# Reading a minibinder's interface with a Xanthomonas protein

The surface this binder covers is a largely helical stretch of a putative avirulence protein from Xanthomonas, where leucine, isoleucine and proline side chains lie among polar and positively charged groups. The 68-residue binder has three helices and meets this surface mainly with the second and third.

Target sequence: MIAALPEATHEDIVGVGKQWSGARALEALLTVAEELRSPPLQLDTGQLLKIAKRGGVTAVEAVHASRNALTGAPLHLLPDQVVAIVSNNGGKLALGTVQRLLPVLCKPPYGLTPEQVVAIASNIGGKQALESIFAQLSSPDPALAALTNDRLVALACIGGRPALEAVKKGLPHAPTLIRRTNTRIPERTSHRVADAAQVVRMLSFSSATPTQRKHLMKR

Starting binder: MKKEFIEAIIEAVEKAKDPEEKLMEFHDEGNVDAFELVIKNGGSLEDALKARKIIRKTLEYLYDKLFG

Modelled complex:
């Protein structure tokens, strides 16, 4: 294990191993570390550990399997971009979505830059955010149609599909979401957020089917 | 009741054609619902992002349990 990751400290190895899935992620790393340290990606130990810790087994396997396609034509992704996309829960899905949509989104009529596509993808929910941007640019919802591509991208980067949906629904503070995409307001934490019981109910909604969610909402 | 909903998530995810994709769909839909709830109650963008952080902890637990 340590021989395959020569710059890794004992604390780095223990940190990955302490996660519930960390042993499996470390085993996946051992299997492919030499190839990932080699061209085309030439990842360093810190990058390998980041993928394993944050993206897990599926991310390690996805990066290894696609390493040539990601860096070659037509994608031409940099190693740092690949690491950024894949180092989240669901990072395999975000990576696959970039492979499918980056060539399309970066051409007319969509006109995004590769850097914009990578930025949207490099968050938890990156798959859904990219798909939402693709859907919006392909068939514009009137509520979002006035936004420039730059503002749509900024909104997707900050809040993902959830923020795009909030604007579509015409929610009371949706215009504030748009105004804030270029300016951070780091401090004002509001106590208006519902208590812990409300958050638990939101998790319950995330587990329900659309029909089940409608029934729960009627309570 | 919370325990029952967690078990329902696991069951639905394990039955899906692509379990990892299904879990991430549940998480994304949960964040859509959380943003709506926060904003309807007068919350700001920062408040909505805070609620997302809480939902993310549950995602990290489930993701690790199911796919780690």
């Amino acid at each position: 294990m340590i021989a395959a990751l020569p710059e890794a400290t004992h604390e780095d190895i223990v940190g990955v191993g302490k996660q519930w899935s960390g042993a499996r992620a470390l085993e996946a790393l051992l299997t492919v570390a030499e190839e990932l340290r080699s061209p085309p990606l030439q990842l360093d130990t810190g990058q390998l550990l980041k993928i394993a810790k944050r993206g897990g087994v599926t991310a390690v396997e996805a990066v290894h399997a696609s390493r040539n396609a990601l860096t070659g034509a037509p994608l031409h992704l940099l190693p740092d971009q690949v690491v950024a996309i894949v180092s989240n829960n669901g990072g395999k899905l975000a990576l696959g979505t970039v492979q499918r949509l980056l060539p399309v989104l970066c051409k007319p009529p969509y006109g995004l830059t590769p850097e914009q596509v990578v930025a949207i993808a490099s968050n938890i929910g990156g798959k859904q955010a990219l798909e939402s941007i693709f859907a919006q640019l392909s068939s514009p919802d009137p509520a979002l149609a006035a936004l420039t591509n730059d503002r749509l991208v900024a909104l997707a980067c900050i809040g993902g599909r959830p923020a795009l949906e909030a604007v579509k629904k015409g929610l009371p503070h949706a215009p504030t979401l748009i105004r804030r995409t270029n300016t951070r307001i780091p401090e004002r934490t509001s106590h208006r957020v519902a208590d812990a019981a409300q958050v638990v109910r939101m998790l319950s909604f995330s587990s329900a089917t659309p029909t089940q969610r409608k029934h729960l909402m009627k309570r | 009741m919370k325990k029952e909903f967690i078990e329902a998530i696991i069951e639905a995810v394990e039955k899906a054609k692509d379990p990892e994709e299904k879990l991430m769909e549940f998480h994304d839909e949960g964040n859509v619902d959380a943003f709506e709830l926060v904003i309807k109650n007068g919350g700001s963008l920062e408040d909505a992002l805070k609620a997302r952080k809480i939902i993310r902890k549950t995602l990290e637990y489930l993701y690790d349990k199911l796919f780690g």

All structures and binding effects here come from model predictions, so none is an experimental result. Each mutant carries one edit to the parent, the best binder so far, which at first is the starting design.

## 1. Lys40→His

Lys40, on binder helix 2, rests against the target's Leu171. Histidine brings a large predicted loss. The mutant cannot be placed reliably on the target, so any explanation is tentative, but a rigid ring may fit less easily than lysine's flexible chain.

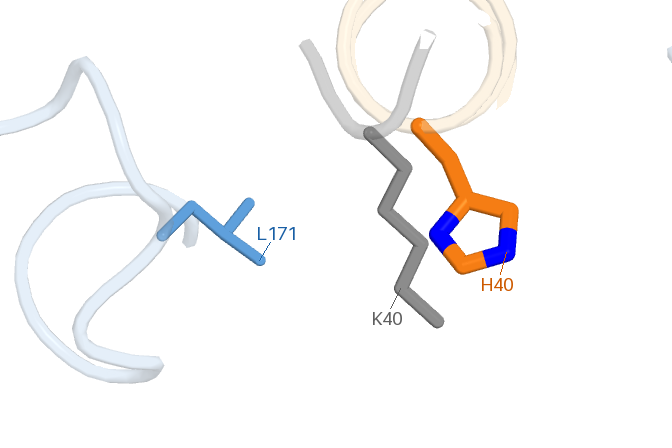
Lys40→His overlaid on the parent's pose near target Leu171, with the old side chain gray, the new one orange and the target blue. Throughout, dashed lines are the polar contacts of just the one model drawn; only those that persist from model to model count as bonds in the text.

## 2. Leu59→Asn

On helix 3, Leu59 lies against target Asn89. The edit gives a predicted loss. Asparagine only grazes target Asn89 and Ile124, although binder Met24 and His27 gain contact with Ile124. Leucine's nonpolar bulk probably covers this patch better than an amide does.

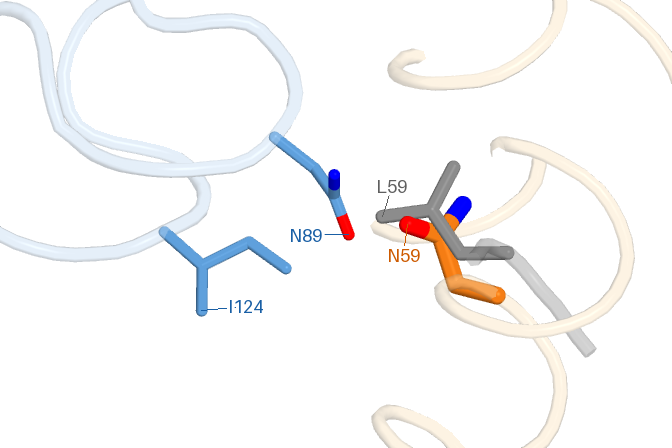
Leu59→Asn beside target Asn89 and Ile124.

## 3. Met24→Gln

Met24 reaches from helix 2 to target Asn89, Gly90 and Leu93. With glutamine, the predicted loss is large, and no dependable binding arrangement emerges. Glutamine has a similar length, which suggests that methionine's hydrophobic character matters here.

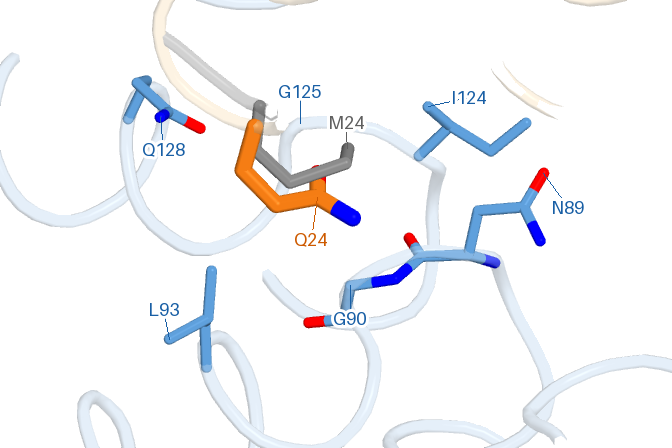
Met24→Gln overlaid on the parent's pose near target Asn89, Gly90 and Leu93.

## 4. Phe35→Tyr

The ring of Phe35, on helix 2, covers target Pro162 and Ala163. Adding a hydroxyl causes a large predicted loss. The binder's placement becomes uncertain, perhaps because this nonpolar patch offers a buried hydroxyl neither room nor a partner.

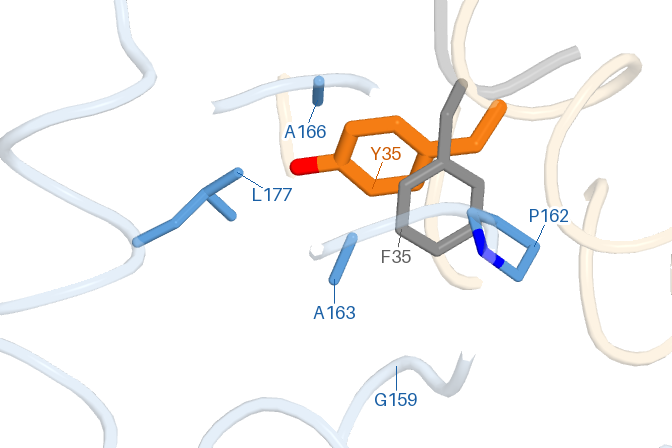
Phe35→Tyr overlaid on the parent's pose near target Pro162, Ala163 and Ala166.

## 5. Asn31→Tyr

One helical turn earlier, binder Asn31 also touches target Pro162. A large predicted loss follows the edit. There is no trustworthy complex to inspect, though the much bigger tyrosine could crowd the approach to the proline.

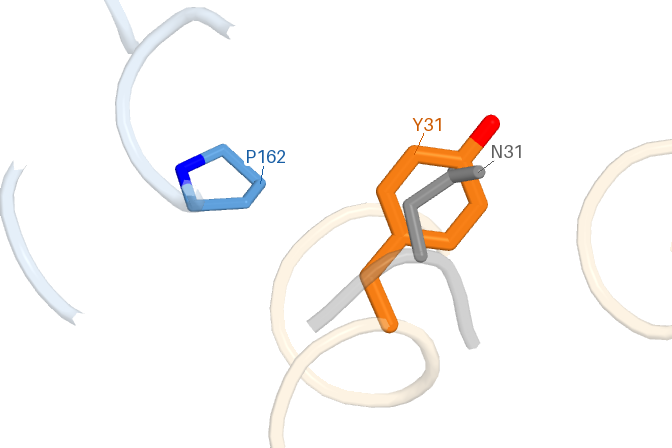
Asn31→Tyr beside target Pro162.

## 6. Leu45→Val

Leu45, early in helix 3, contacts target Ile158 and Leu177. Valine produces a large predicted loss. The binder shifts, and Val45 keeps target Leu177 but trades Ile158 for Thr176. The shorter side chain may be unable to span the original hydrophobic pair.

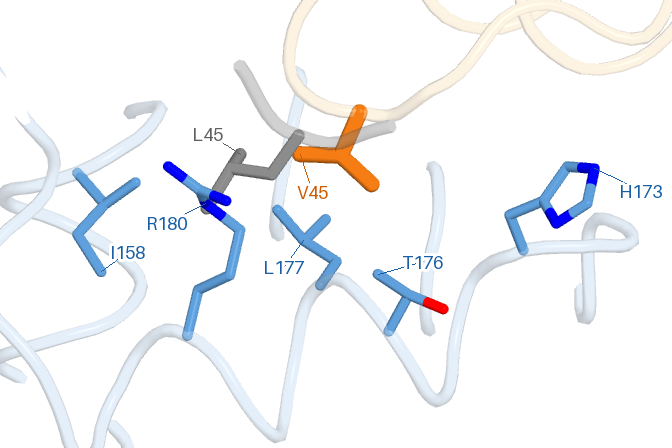
Leu45→Val with target Ile158, Thr176 and Leu177.

## 7. Ile39→Ala

Ile39, late in helix 2, sits against target Leu171 and His173. Alanine yields a large predicted gain, and this mutant becomes the parent. The binder repositions, with Ala39 touching only Leu171. Removing branched bulk plausibly lets the helix settle better, and alanine's preference for helices may help too.

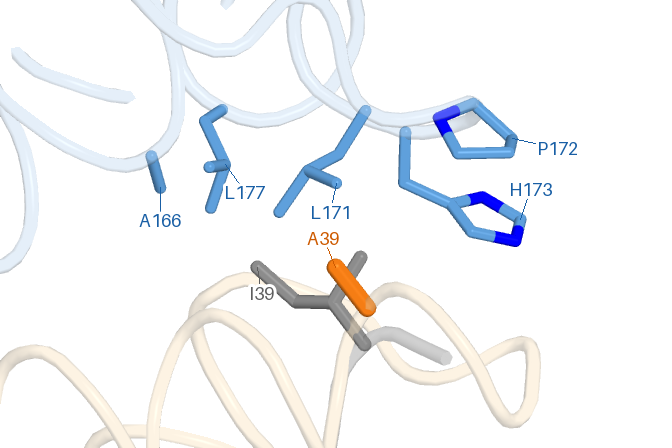
Ile39→Ala with target Leu171, Pro172 and His173.

## 8. Met24→Gln

In the Ala39 parent, binder Met24 still meets target Asn89, Gly90 and Leu93. Glutamine in this background leads to a large predicted loss. It retains Gly90 and Leu93 but gives up Asn89, and the binder moves, separating Ala39 from target Leu171. Binder Leu45 gains target His173, and binder Glu46 forms a salt bridge with target Arg180, yet these apparently cannot offset a polar amide in methionine's place.

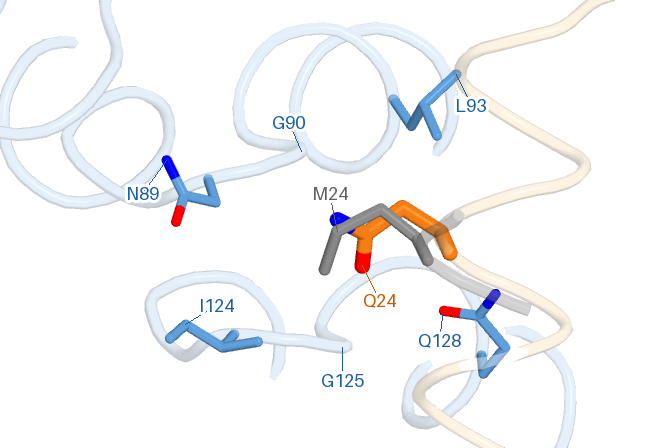
Met24→Gln with target Asn89, Gly90 and Leu93.

## 9. Gly68→Ser

The binder's C-terminal Gly68 brushes target Ser21, Arg24, Ala25, Gly56 and Val57. The outcome for serine is a predicted loss. Ser68 leans on Ser21 and makes a backbone hydrogen bond to Arg24, while binder Leu45 picks up target His173. These added contacts do not explain the result.

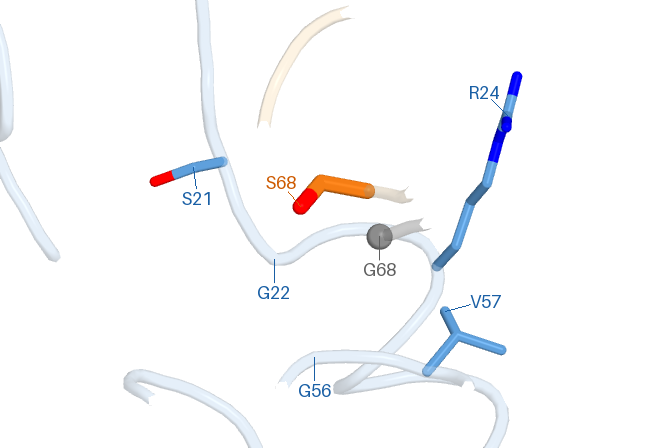
Gly68→Ser near target Ser21 and Arg24.

## 10. Asn41→Tyr

Asn41 ends helix 2 and contacts target Arg192. This mutant shows a large predicted loss. The binder changes position, and tyrosine finds no lasting partner on the target. The ring may be too bulky for the space asparagine occupies.

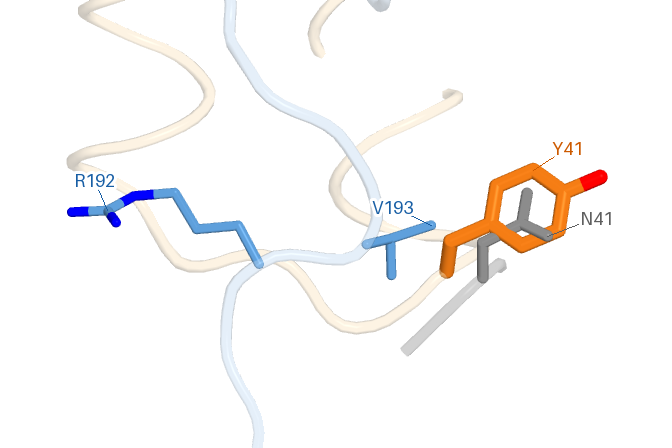
Asn41→Tyr near target Arg192 and Val193.

## 11. His27→Ile

His27, on helix 2, makes only glancing contact with target Ile124. Isoleucine results in a large predicted loss. It has no consistent target contact, and in the shifted complex binder Phe5 leaves target Leu216 while binder Asp64 hydrogen-bonds to target Asn89. Branching close to the backbone might disturb how the helix sits.

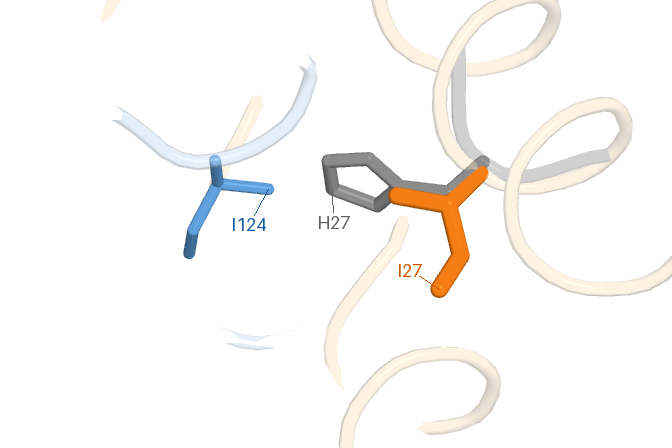
His27→Ile near target Ile124.

## 12. Gly30→Leu

Gly30, midway along helix 2, just reaches target Leu203. Leucine gives a predicted gain and joins Ala39 in the parent. It too only skims Leu203, but the binder shifts: its Ile54 gains target Ala197, while its Phe5 and Asp28 lose packing against target Leu216 and Arg161, respectively. The benefit may be indirect, since replacing glycine often steadies a helix.

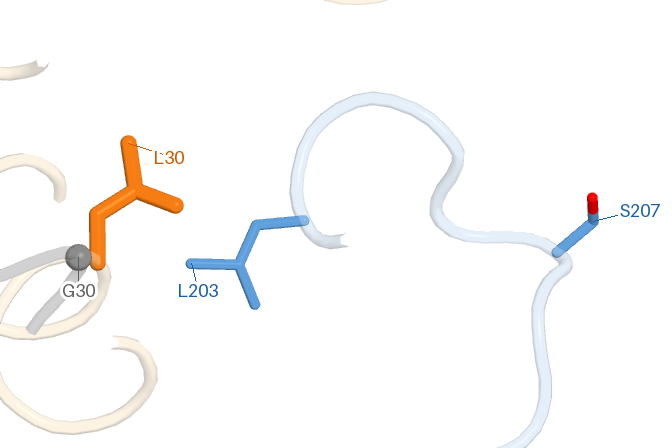
Gly30→Leu near target Leu203 and Ser207.

## 13. Leu45→His

Binder Leu45 now lies against target Leu171 and Leu177. The predicted loss with histidine is large. His45 meets target His173 and Thr176 instead, and among other rearrangements binder Phe35 loses target Ala163. Together with the valine mutant, this suggests that the site needs both leucine's shape and its nonpolar character.

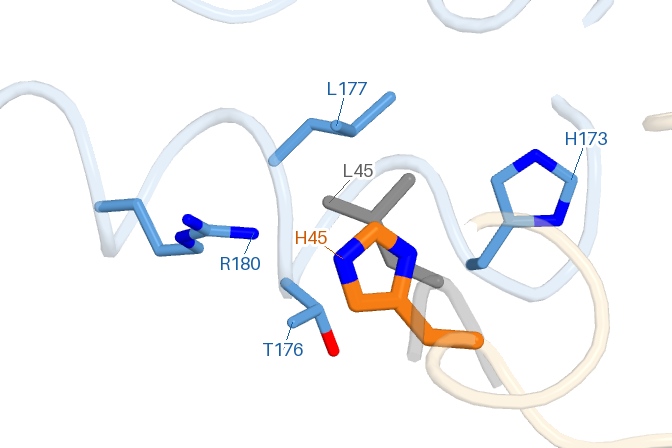
Leu45→His near target His173, Thr176 and Leu177, with the parent overlaid on the mutant's pose.

## 14. Lys50→Arg

Lys50, on helix 3, lightly touches target Ala196. Predicted binding is essentially unchanged, so the parent keeps lysine. Arginine makes the same faint contact, as might be expected of a charge-preserving swap at the rim. New contacts from binder Ala12, Lys22 and Phe26 to target Met217 bring no evident benefit.

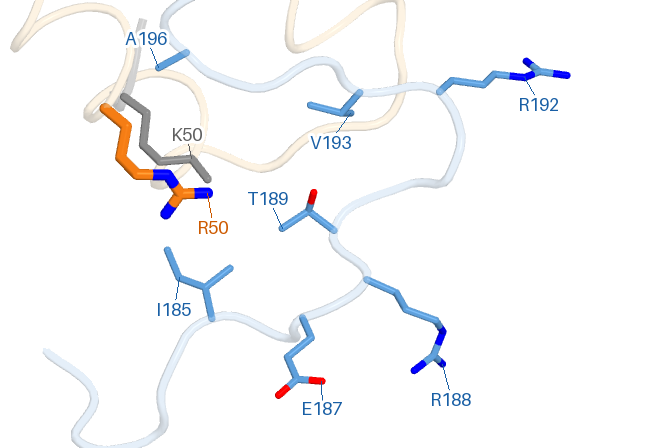
Lys50→Arg near target Thr189, Val193 and Ala196.

## 15. Phe35→Leu

In this parent, binder Phe35 spans target Pro162, Ala163 and Ala166. Leucine incurs a large predicted loss. It reaches only Pro162, and as the binder moves, its Arg52 loses a hydrogen bond to the backbone of target Ile158. With tyrosine also disfavored, the patch seems to prefer a broad, wholly nonpolar ring.

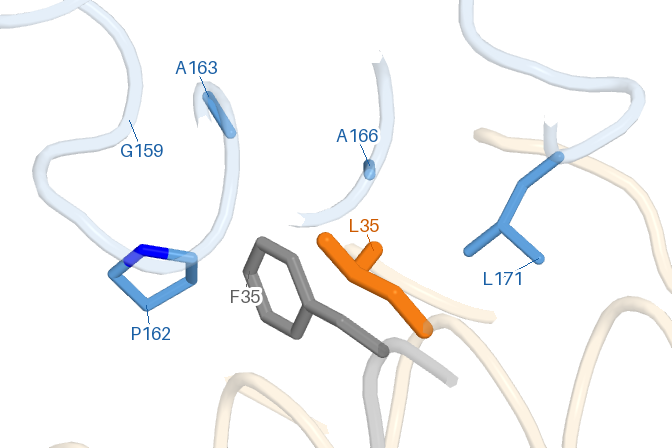
Phe35→Leu with target Pro162, Ala163 and Ala166.

## 16. Ile54→Ser

Ile54, on helix 3, nestles against target Ala196, Ala197 and Val200. The prediction shows neither a clear gain nor a clear loss, and the parent stands. Serine scarcely reaches Val200, but binder Phe5 and Asp28 regain packing with target Leu216 and Arg161, which may compensate.

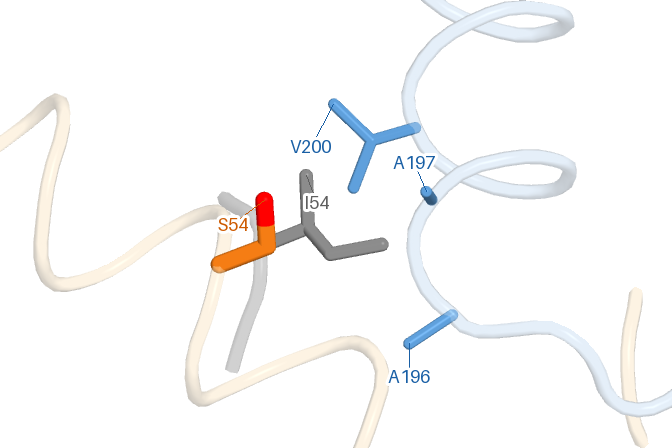
Ile54→Ser with target Ala196, Ala197 and Val200.

## 17. Asp64→Ser

Asp64, late in helix 3, grazes target Trp20 and Ser21. The edit is predicted to be about neutral and is not carried forward. Serine hydrogen-bonds to the backbone of target Gln19, while binder Ser44 gains target Ile178 and binder Leu37 loses target Leu203. An exposed hydrogen bond probably adds little, because water can serve equally well.

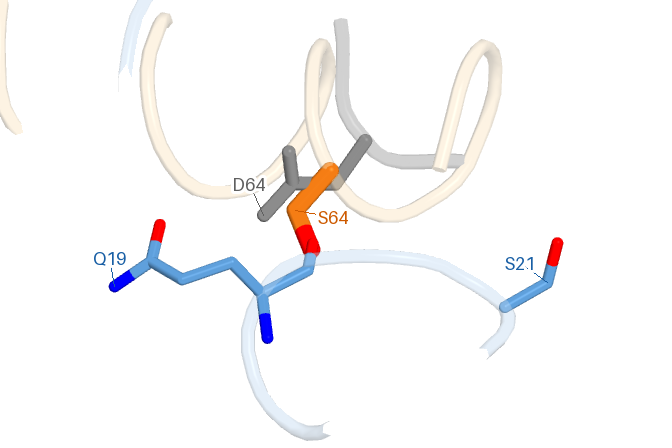
Asp64→Ser near target Gln19 and Ser21.

## 18. Glu20→Gln

Glu20, on binder helix 2, rests on target Thr58 and hydrogen-bonds to it. Removing its charge brings a large predicted loss. Glutamine keeps both interactions, although the binder shifts, so direct contacts do not account for the outcome. One possibility is lost attraction to nearby target Lys92.

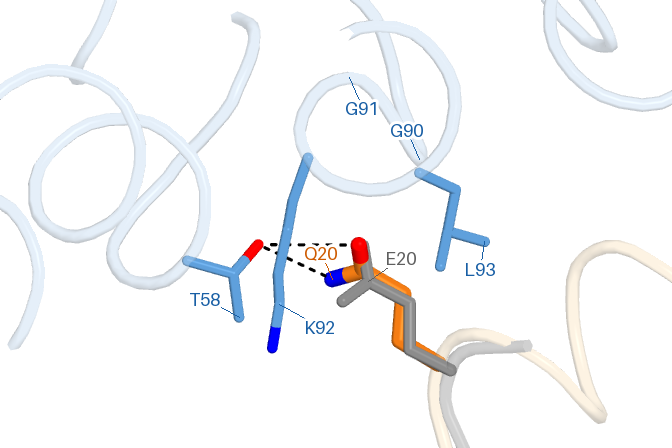
Glu20→Gln with target Thr58, Lys92 and Leu93.

## What this target wants from a binder

The best design of the series is mutant 12, which carries Ile39→Ala and Gly30→Leu. It shows a large predicted gain over the start, and its interface is modelled with confidence.

Final binder: MKKEFIEAIIEAVEKAKDPEEKLMEFHDELNVDAFELVAKNGGSLEDALKARKIIRKTLEYLYDKLFG

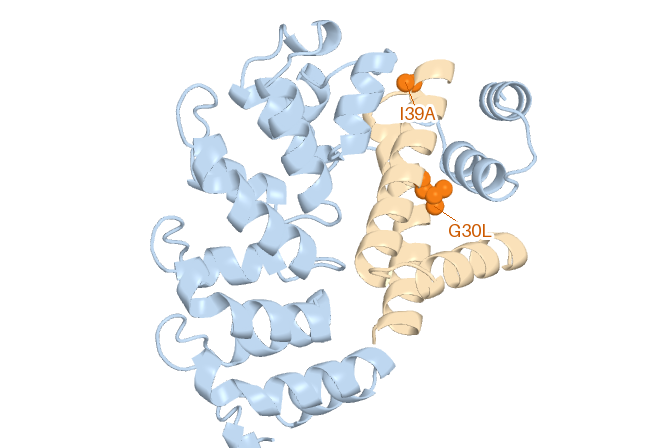
The final complex, with the target pale blue, the binder pale orange, and the side chains from Gly30→Leu and Ile39→Ala as orange spheres.

The predictions favor closely fitted nonpolar side chains at three binder positions: methionine at 24 against target Asn89, Gly90 and Leu93; phenylalanine at 35 over target Pro162, Ala163 and Ala166; and leucine at 45 against target Leu171 and Leu177. They also prefer small alanine to isoleucine at binder position 39, leucine to glycine at 30, and leucine to asparagine at 59.

Among polar residues, they favor a negative charge at binder position 20. The modelled interface also has salt bridges from binder Glu21 and Asp28 to target Lys127 and Arg161, and hydrogen bonds from binder Arg52 and Tyr63 to the target backbone, though no mutant tests these directly. Binder positions 50, 54 and 64 tolerate the replacements tried.

On these predictions, a binder should avoid added polarity at 24, 35 and 45, smaller side chains at 35 and 45, and bulky tyrosine at 31 or 41, along with isoleucine at 27, histidine at 40 and serine at 68.